The binder, an antibody Fv, covered a patch of strands and adjoining loops on the VCBS repeat-containing protein from Nocardia. This surface mixed tryptophans and acidic side chains with a glycine-rich stretch of accessible backbone.

Target sequence: MVDPKELPAGPSAETVVAVGGWSARYARVLAIAGNGQHAFALVDTNGDGVEVDIDELFRDHDGRWLPGMSSGAGGSLVPAGHDAVCSVGYGEDWDGLRYAYGRGDRPGPGQVRVGGQRIAVTVEESGWWVWVRP

Starting design: VH: QVQLQQSDAELVKPGASVKISCKASGYTFTDYSIHWAKQKPEQGLEWIGYIVTIYGNAKYNEKFKGKATLTADKSSSTAYMQLNSLTSEDSAVYFCKRSYTDHWGQGTTLTVSS VL: DIQMTQSPASLSVSVGETVTITCRASENIGKFFAWYQQKQGKSPQLLVYAASILMDGVPSRFSGSGSGTQYSLKINSLQSEDFGSYYCQHYYNKLITFGGGTRLEIK

Modelled complex:
Amino acid sequence: MVDPKELPAGPSAETVVAVGGWSARYARVLAIAGNGQHAFALVDTNGDGVEVDIDELFRDHDGRWLPGMSSGAGGSLVPAGHDAVCSVGYGEDWDGLRYAYGRGDRPGPGQVRVGGQRIAVTVEESGWWVWVRP
Amino acid sequence: QVQLQQSDAELVKPGASVKISCKASGYTFTDYSIHWAKQKPEQGLEWIGYIVTIYGNAKYNEKFKGKATLTADKSSSTAYMQLNSLTSEDSAVYFCKRSYTDHWGQGTTLTVSS
Amino acid sequence: DIQMTQSPASLSVSVGETVTITCRASENIGKFFAWYQQKQGKSPQLLVYAASILMDGVPSRFSGSGSGTQYSLKINSLQSEDFGSYYCQHYYNKLITFGGGTRLEIK
């Protein structure tokens, strides 16, 4: 058994696209966050900026990332001009594992309030962030 | 070893209600949701919904809203499905299943007969 | 809602034959797709998850393939224990839907 603390926290963008069966040419991974056993990725599935999914991956006993649940991401039309870091959406997987995603003005660390909870996030170069409960 | 043990077969009259149980063992009950499915003879499987055992909230296939009520009792590690206002269309085998992994209950046969 | 169209509904074949069961999704569901086998009187059992990954203990004569909207389960050199019902399933967009099933019978 591998100690969850010793596992990589999340998959690569390449793994996210492959596991979800998205287009290697057109799909873009906007942000990824993982906690070792589960990960969530925000995926622009066809590269048009409109069809965005929040995809879950889970790690099997061999350490391989497999598809979990998936959901369309809400709030792809969030107006520009929000605070430096803002939430676009949040939810839970089938087991109640909480996740969230959103935007930021620039890459780097930030904080945001989601559902009454203050969470720390990292805005990626895309201007998006994903968070999963540790 | 993970096990899901369902309650015994039921024979009931139209208009009654029934509550089917699914007792979990071999794992931490609140780590996984419990899903429910319906299977009529000579027909496929229908997903009913799932209960998030840690929080006690449920999600339903729209077809089963108002028909099924899913609950969980953490202290007994048991999930329940109540079916209301029974008709012959509710006669089926009902299965519980743990999320993510291939662990099913043995099925509970419900027969609704006048 | 994402619809799953499974075919054929039934198939009568002999031991040793090769069979292919197909499932079509009404929308792109990627690899959020599984195949189940069900013997009469038993609960379903997962054969293939993530469209192509065999569960431990599933014989190598089974294979799953597909992505997007088209999926297949192939059984090479059919054995007597392979008769029963087969169901495709998607689990995309928090929803779970099964195909209509395929009953595989001895000719």

Binder residues carry H: for the heavy chain or L: for the light chain, and target residues have no prefix. Numbering runs sequentially along each chain and follows no antibody scheme. Binding was never measured, so every structure and outcome here is a computed prediction.

At the start, the heavy chain gathered around the target loop bearing W94 and D95, while the light chain covered G20 to W22 and the strand from L66 to G72. In each round a script made one change to the incumbent, the best design so far.

Round 1 tried H:Y55->N in CDR-H2, and the modelled interaction got much weaker. The tyrosine had rested against G96, and with asparagine the binder could not be placed with confidence. Glycine leaves a flat stretch of backbone exposed, which a ring probably covers better than a short amide. The starting design remained the incumbent.

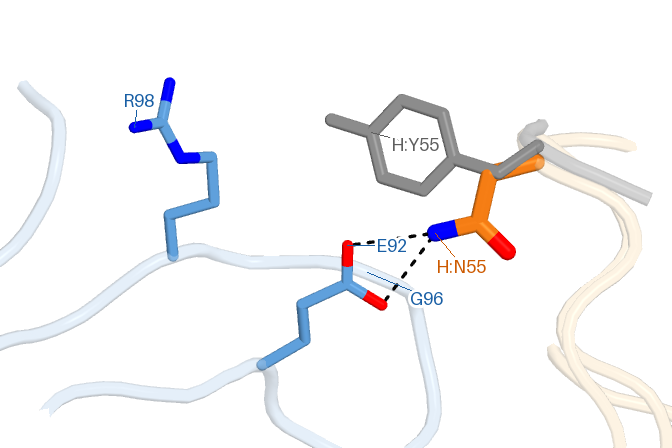
H:Y55->N beside E92, G96 and R98, with the old side chain in gray, the new one in orange and target residues in blue. The close-ups each come from a single predicted structure, whose polar contacts are dashed; some don't hold up in repeat predictions, and the text doesn't count them.

Round 2 made L:L95->T in CDR-L3, which was computed to be favorable. The leucine had kept no steady contact with the target, and the threonine only grazed W94. Next door, L:K94 began to pack against W94, while L:Y91 left that ring and L:F32 left D55. The benefit may therefore have come from how the loop settled around the smaller residue. This design became the incumbent.

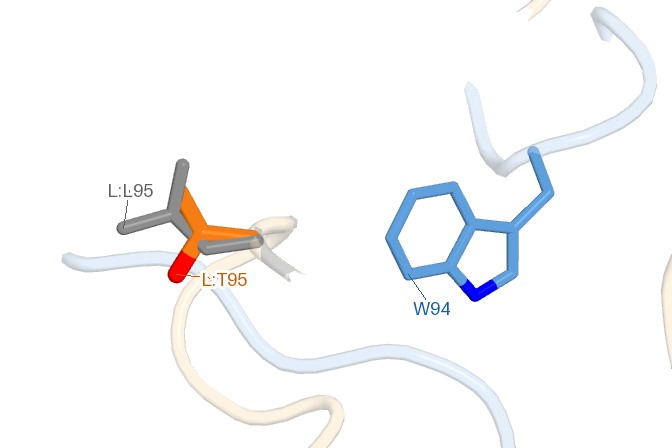
L:L95->T, shown with W94 of the target.

In round 3, H:Y55->N was applied to the new incumbent, and the modelled interaction weakened. This time the asparagine formed a hydrogen bond to E92 in place of the ring's contact with G96. Packing shifted elsewhere too: H:Y100 lost W94, L:F32 and L:Y92 lost S70, and contacts appeared at M69 and S71. The new bond apparently did not make up for the ring, and the change was dropped.

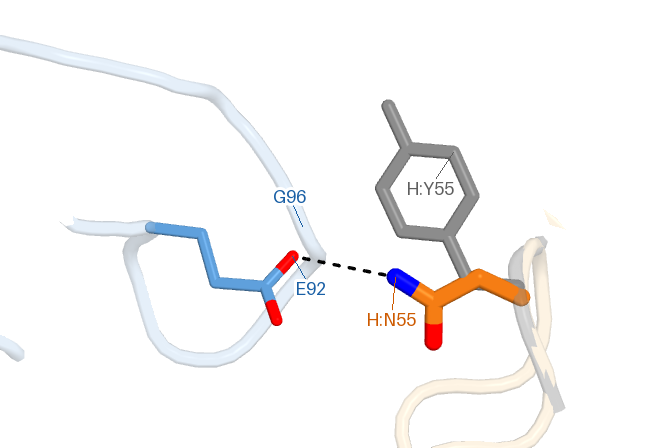
H:Y55->N with target residues E92 and G96.

L:A50->L, in CDR-L2, came in round 4 and was computed to be strongly unfavorable. Both side chains lay against P67, but with leucine there, L:F32 lost its contacts with G20 and P67, and L:Y49 shifted from L66 to P67. The extra bulk seems to have crowded its neighbors, so alanine stayed.

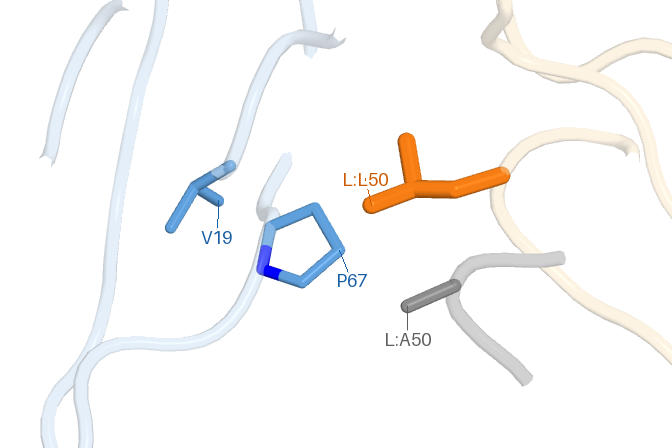
L:A50->L near target residues V19 and P67.

Round 5 introduced L:Y92->D in CDR-L3, leaving the modelled interaction far weaker. The tyrosine had packed against W22, D53 and S70 and made a hydrogen bond to D53. The aspartate variant had no reliable bound arrangement and was discarded. It removed a broad packing surface and would probably have set one negative charge beside another.

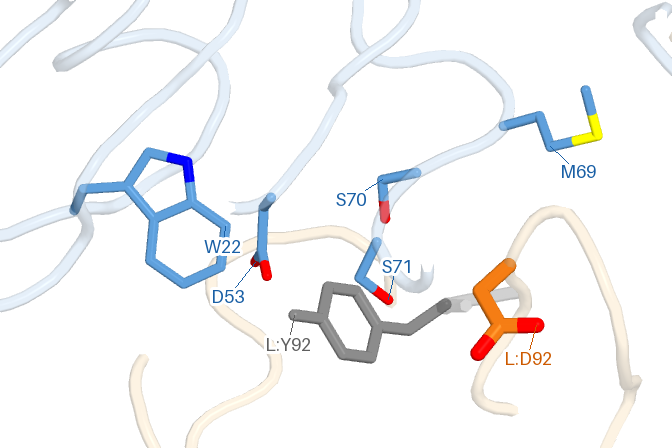
L:Y92->D among W22, D53, M69, S70 and S71.

With H:Y100->T in CDR-H3, round 6 made the modelled interaction much stronger. The tyrosine had formed hydrogen bonds to E56 and D93 and touched F58, G68, W94 and D95, whereas threonine kept only W94. Elsewhere, H:K59 gained a salt bridge to E92, H:Y55 reached R98 and L:K31 packed against G20, although L:Y49 lost L66. A compact residue here plausibly let the rest of the Fv seat better. The change was carried forward alongside L:T95.

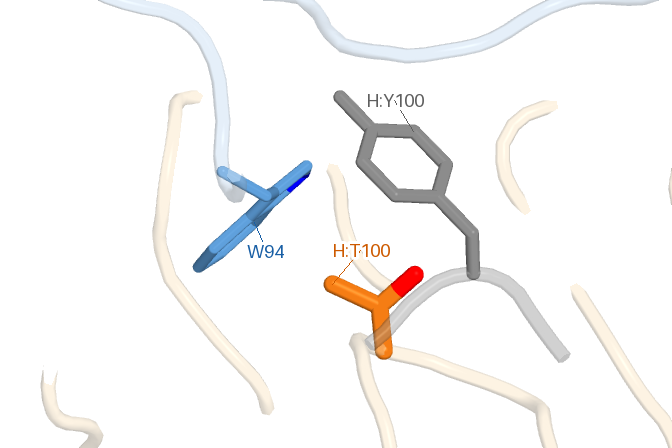
H:Y100->T next to W94, with the old binder laid onto the new pose.

Round 7 tested the adjacent H:S99->T, and the computed effect was highly unfavorable. The serine's hydrogen bond to D95 gave way to glancing contact with W94 and D95. E92 also lost its hydrogen bond from H:N57 and its salt bridge with H:K59. Threonine keeps the hydroxyl, so its added methyl may have disturbed the fit against the target loop. The incumbent stood.

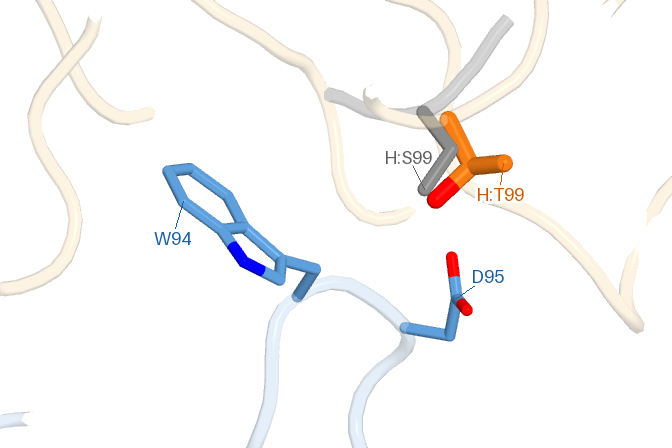
H:S99->T beside target residues W94 and D95.

In round 8, H:Y50->L in CDR-H2 greatly weakened the modelled interaction. The tyrosine had been one of the side chains enclosing W94, and no trustworthy complex emerged with leucine. Although hydrophobic, leucine lacks the flat aromatic surface that probably suited the tryptophan. Tyrosine was retained.

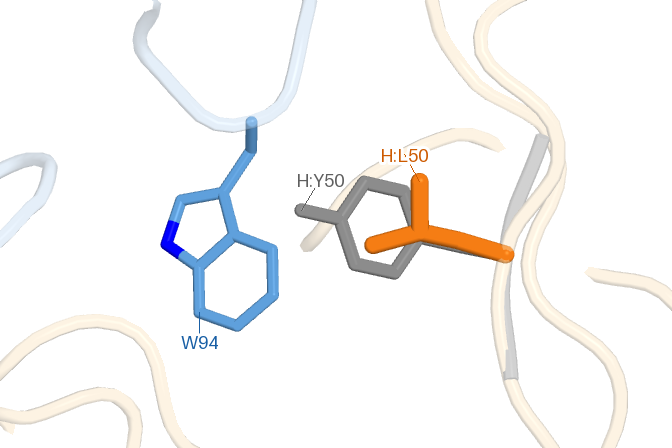
H:Y50->L and W94, with the variant laid onto the earlier design's pose.

Round 9 made L:Y92->N, which was computed to be very unfavorable and was not kept. Where tyrosine had engaged W22, D53 and S70, asparagine left the binder's placement uncertain. Since this neutral residue fared poorly as aspartate had, charge repulsion alone could not account for both. Loss of the ring and its far-reaching hydroxyl was the likelier shared cause.

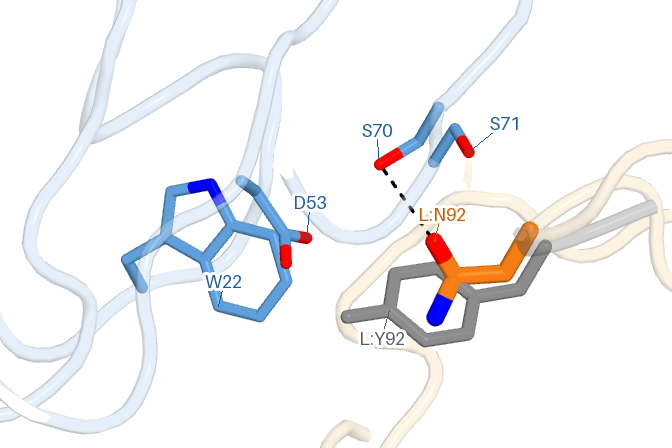
L:Y92->N with W22, D53, S70 and S71.

After H:D31->H in CDR-H1, the change in round 10, the modelled interaction was much weaker. Either residue only brushed D95. The H:K59 salt bridge to E92 disappeared, and L:Y49 exchanged its contacts with F58 and the P67 backbone for one with L66. Nothing at the changed position itself explained so large an effect. Aspartate stayed.

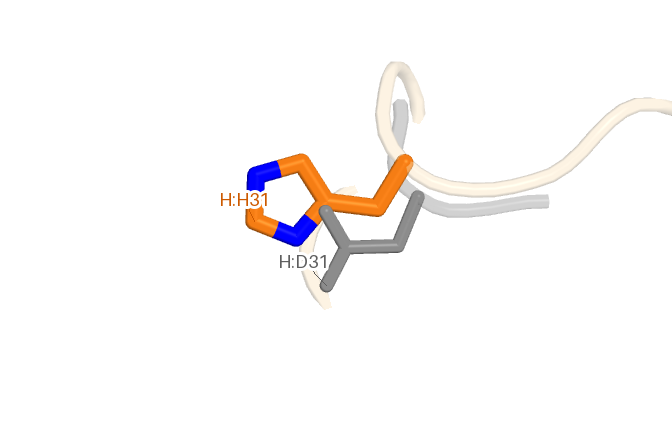
H:D31->H, with no target residue close enough to be drawn.

Round 11 brought L:F32->P in CDR-L1, and the prediction was strongly unfavorable. The phenylalanine had spanned G20, W22, D55 and the strand from P67 to S70, and the proline variant found no dependable position on the target. Proline removes the aromatic ring and constrains the backbone, either of which could have been responsible. The change was rejected.

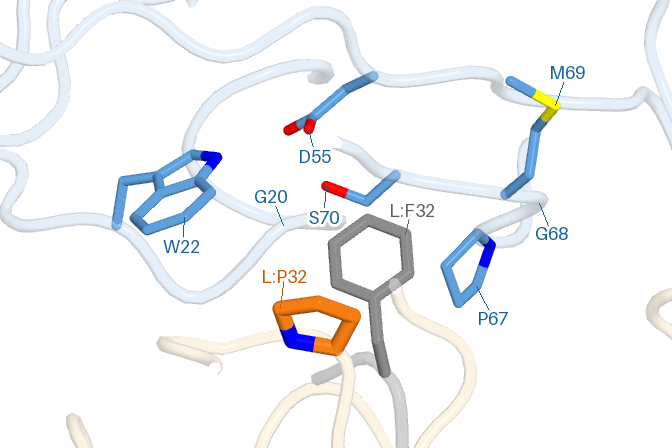
L:F32->P amid G20, W22, D55 and P67 to S70.

H:Y50->R followed in round 12 and made the modelled interaction far weaker. Arginine still lay against W94 and added a salt bridge to E92. However, H:K59 lost its own bridge to E92 and L:K94 came off W94, though a few new contacts formed elsewhere. Arginine may simply have displaced an existing charge partner. Together with the leucine result, this suggested a preference for an aromatic ring, which the incumbent kept.

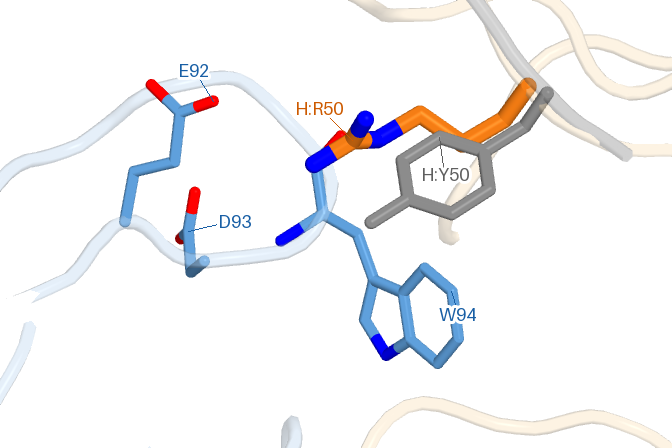
H:Y50->R near E92, D93 and W94.

Round 13 tried L:T95->R, computed to be unfavorable by a wide margin. Like threonine, arginine hardly reached W94, but the packing of L:K94 on W94 and the H:K59 bridge to E92 were both lost. This again pointed to an indirect role in positioning nearby residues. Threonine remained.

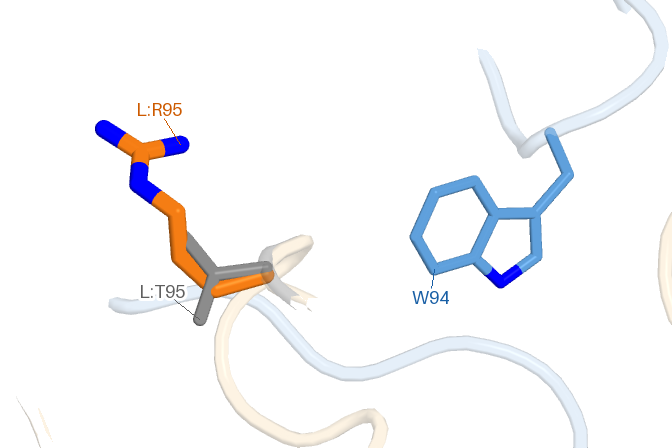
L:T95->R, drawn with target residue W94.

In round 14 the change was L:T95->M, and the modelled interaction weakened sharply. Threonine's light touch on W94 gave way to a complex too uncertain to interpret, and the incumbent held. Leucine, arginine and methionine had all fared worse than threonine, suggesting that this loop preferred a short, beta-branched residue to a longer one, charged or not.

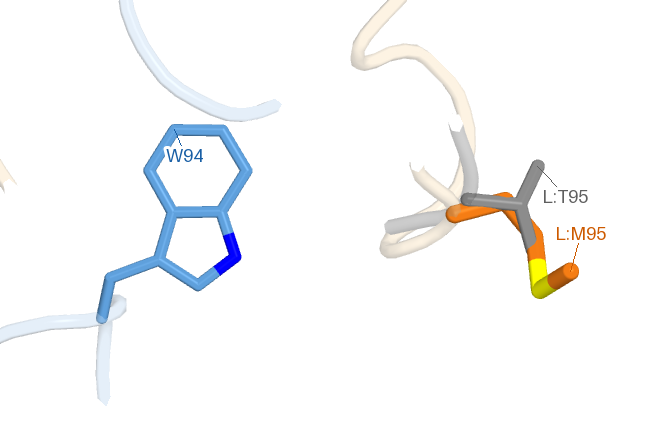
L:T95->M alongside W94 of the target.

Round 15 made H:D31->S, with a strongly unfavorable computed result. Serine skimmed D95 just as aspartate had, and no other contact changed, so the contacts offered no explanation. Because both a larger and a smaller replacement did poorly, aspartate may have supported the binder's own loop. It was kept.

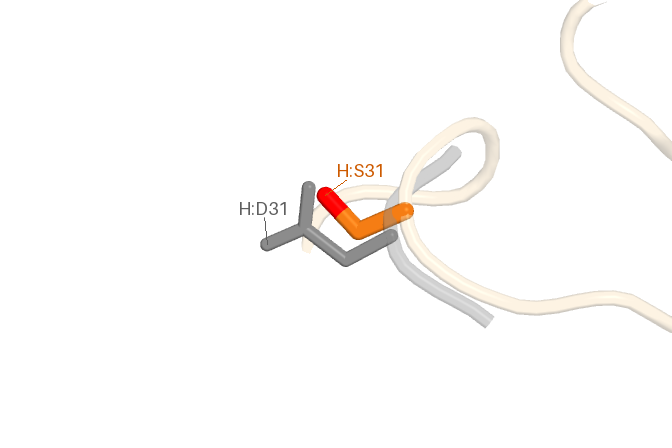
H:D31->S, with no target residue near enough to appear.

Round 16 changed a framework residue, L:Y49->N, and the modelled interaction got stronger. The tyrosine had leaned on F58 and made a hydrogen bond to the P67 backbone, while asparagine had no lasting contact with the target. L:I53 gained packing against R64, and H:S99 lost its hydrogen bond to D95. Removing the ring perhaps allowed CDR-L2 to approach R64. This design became the incumbent.

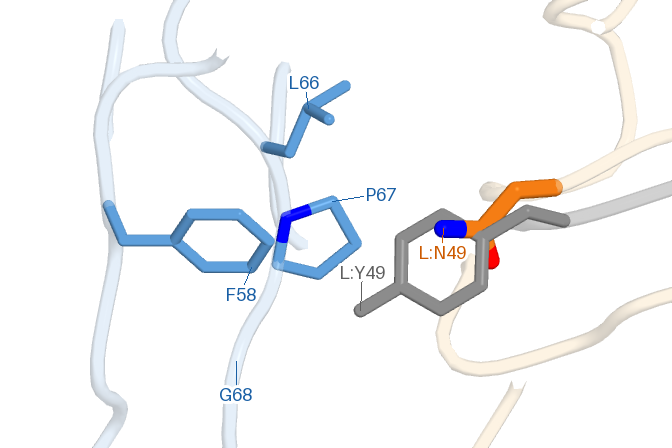
L:Y49->N with F58, L66, P67 and G68.

The best design overall combined L:L95->T, H:Y100->T and L:Y49->N. Its modelled interaction was much stronger than that of the starting design, and its interface was predicted with confidence.

Final design: VH: QVQLQQSDAELVKPGASVKISCKASGYTFTDYSIHWAKQKPEQGLEWIGYIVTIYGNAKYNEKFKGKATLTADKSSSTAYMQLNSLTSEDSAVYFCKRSTTDHWGQGTTLTVSS VL: DIQMTQSPASLSVSVGETVTITCRASENIGKFFAWYQQKQGKSPQLLVNAASILMDGVPSRFSGSGSGTQYSLKINSLQSEDFGSYYCQHYYNKTITFGGGTRLEIK

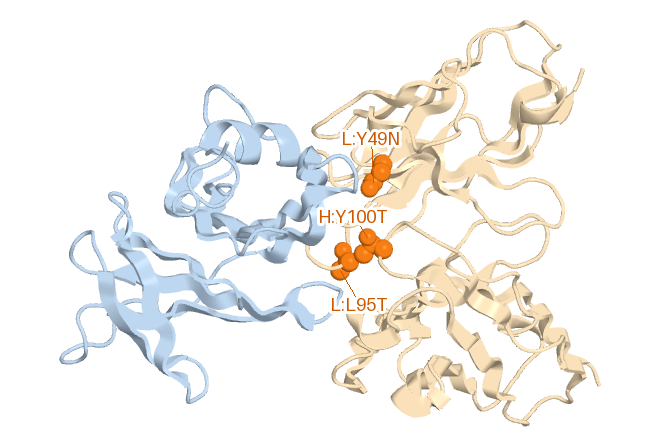
The whole final complex, with the target in pale blue, the binder in pale orange and the side chains that differ from the start as orange spheres.

Taken together, the predictions favored a binder that enclosed W94 and laid aromatic rings across the region between W22 and S70. W94 was surrounded by H:H35, H:Y50, H:T100, L:K94 and L:I96. Nearby, H:S33 and H:N57 supplied hydrogen bonds to D95 and E92 respectively, and H:Y55 covered G96 and R98 while bonding to R133. On the light-chain side, L:F32 and L:Y92 provided broad packing, and L:K31, L:N93 and L:K94 paired their backbones with that of the target. Among these positions, the rounds supported keeping the rings at H:50, H:55, L:32 and L:92, while the roles of the untested residues rested on contacts alone.

Around that core, the predictions favored compact side chains: threonine at H:100 and L:95, asparagine at L:49, alanine at L:50 and serine at H:99. They disfavored stripping the core rings, even in exchange for a hydrogen bond or salt bridge to E92, as well as adding bulk at L:50, L:95 or H:99 and replacing H:D31. At H:100 and L:49, they preferred a small residue with fewer contacts of its own to a tyrosine, probably because it let the rest of the binder fit.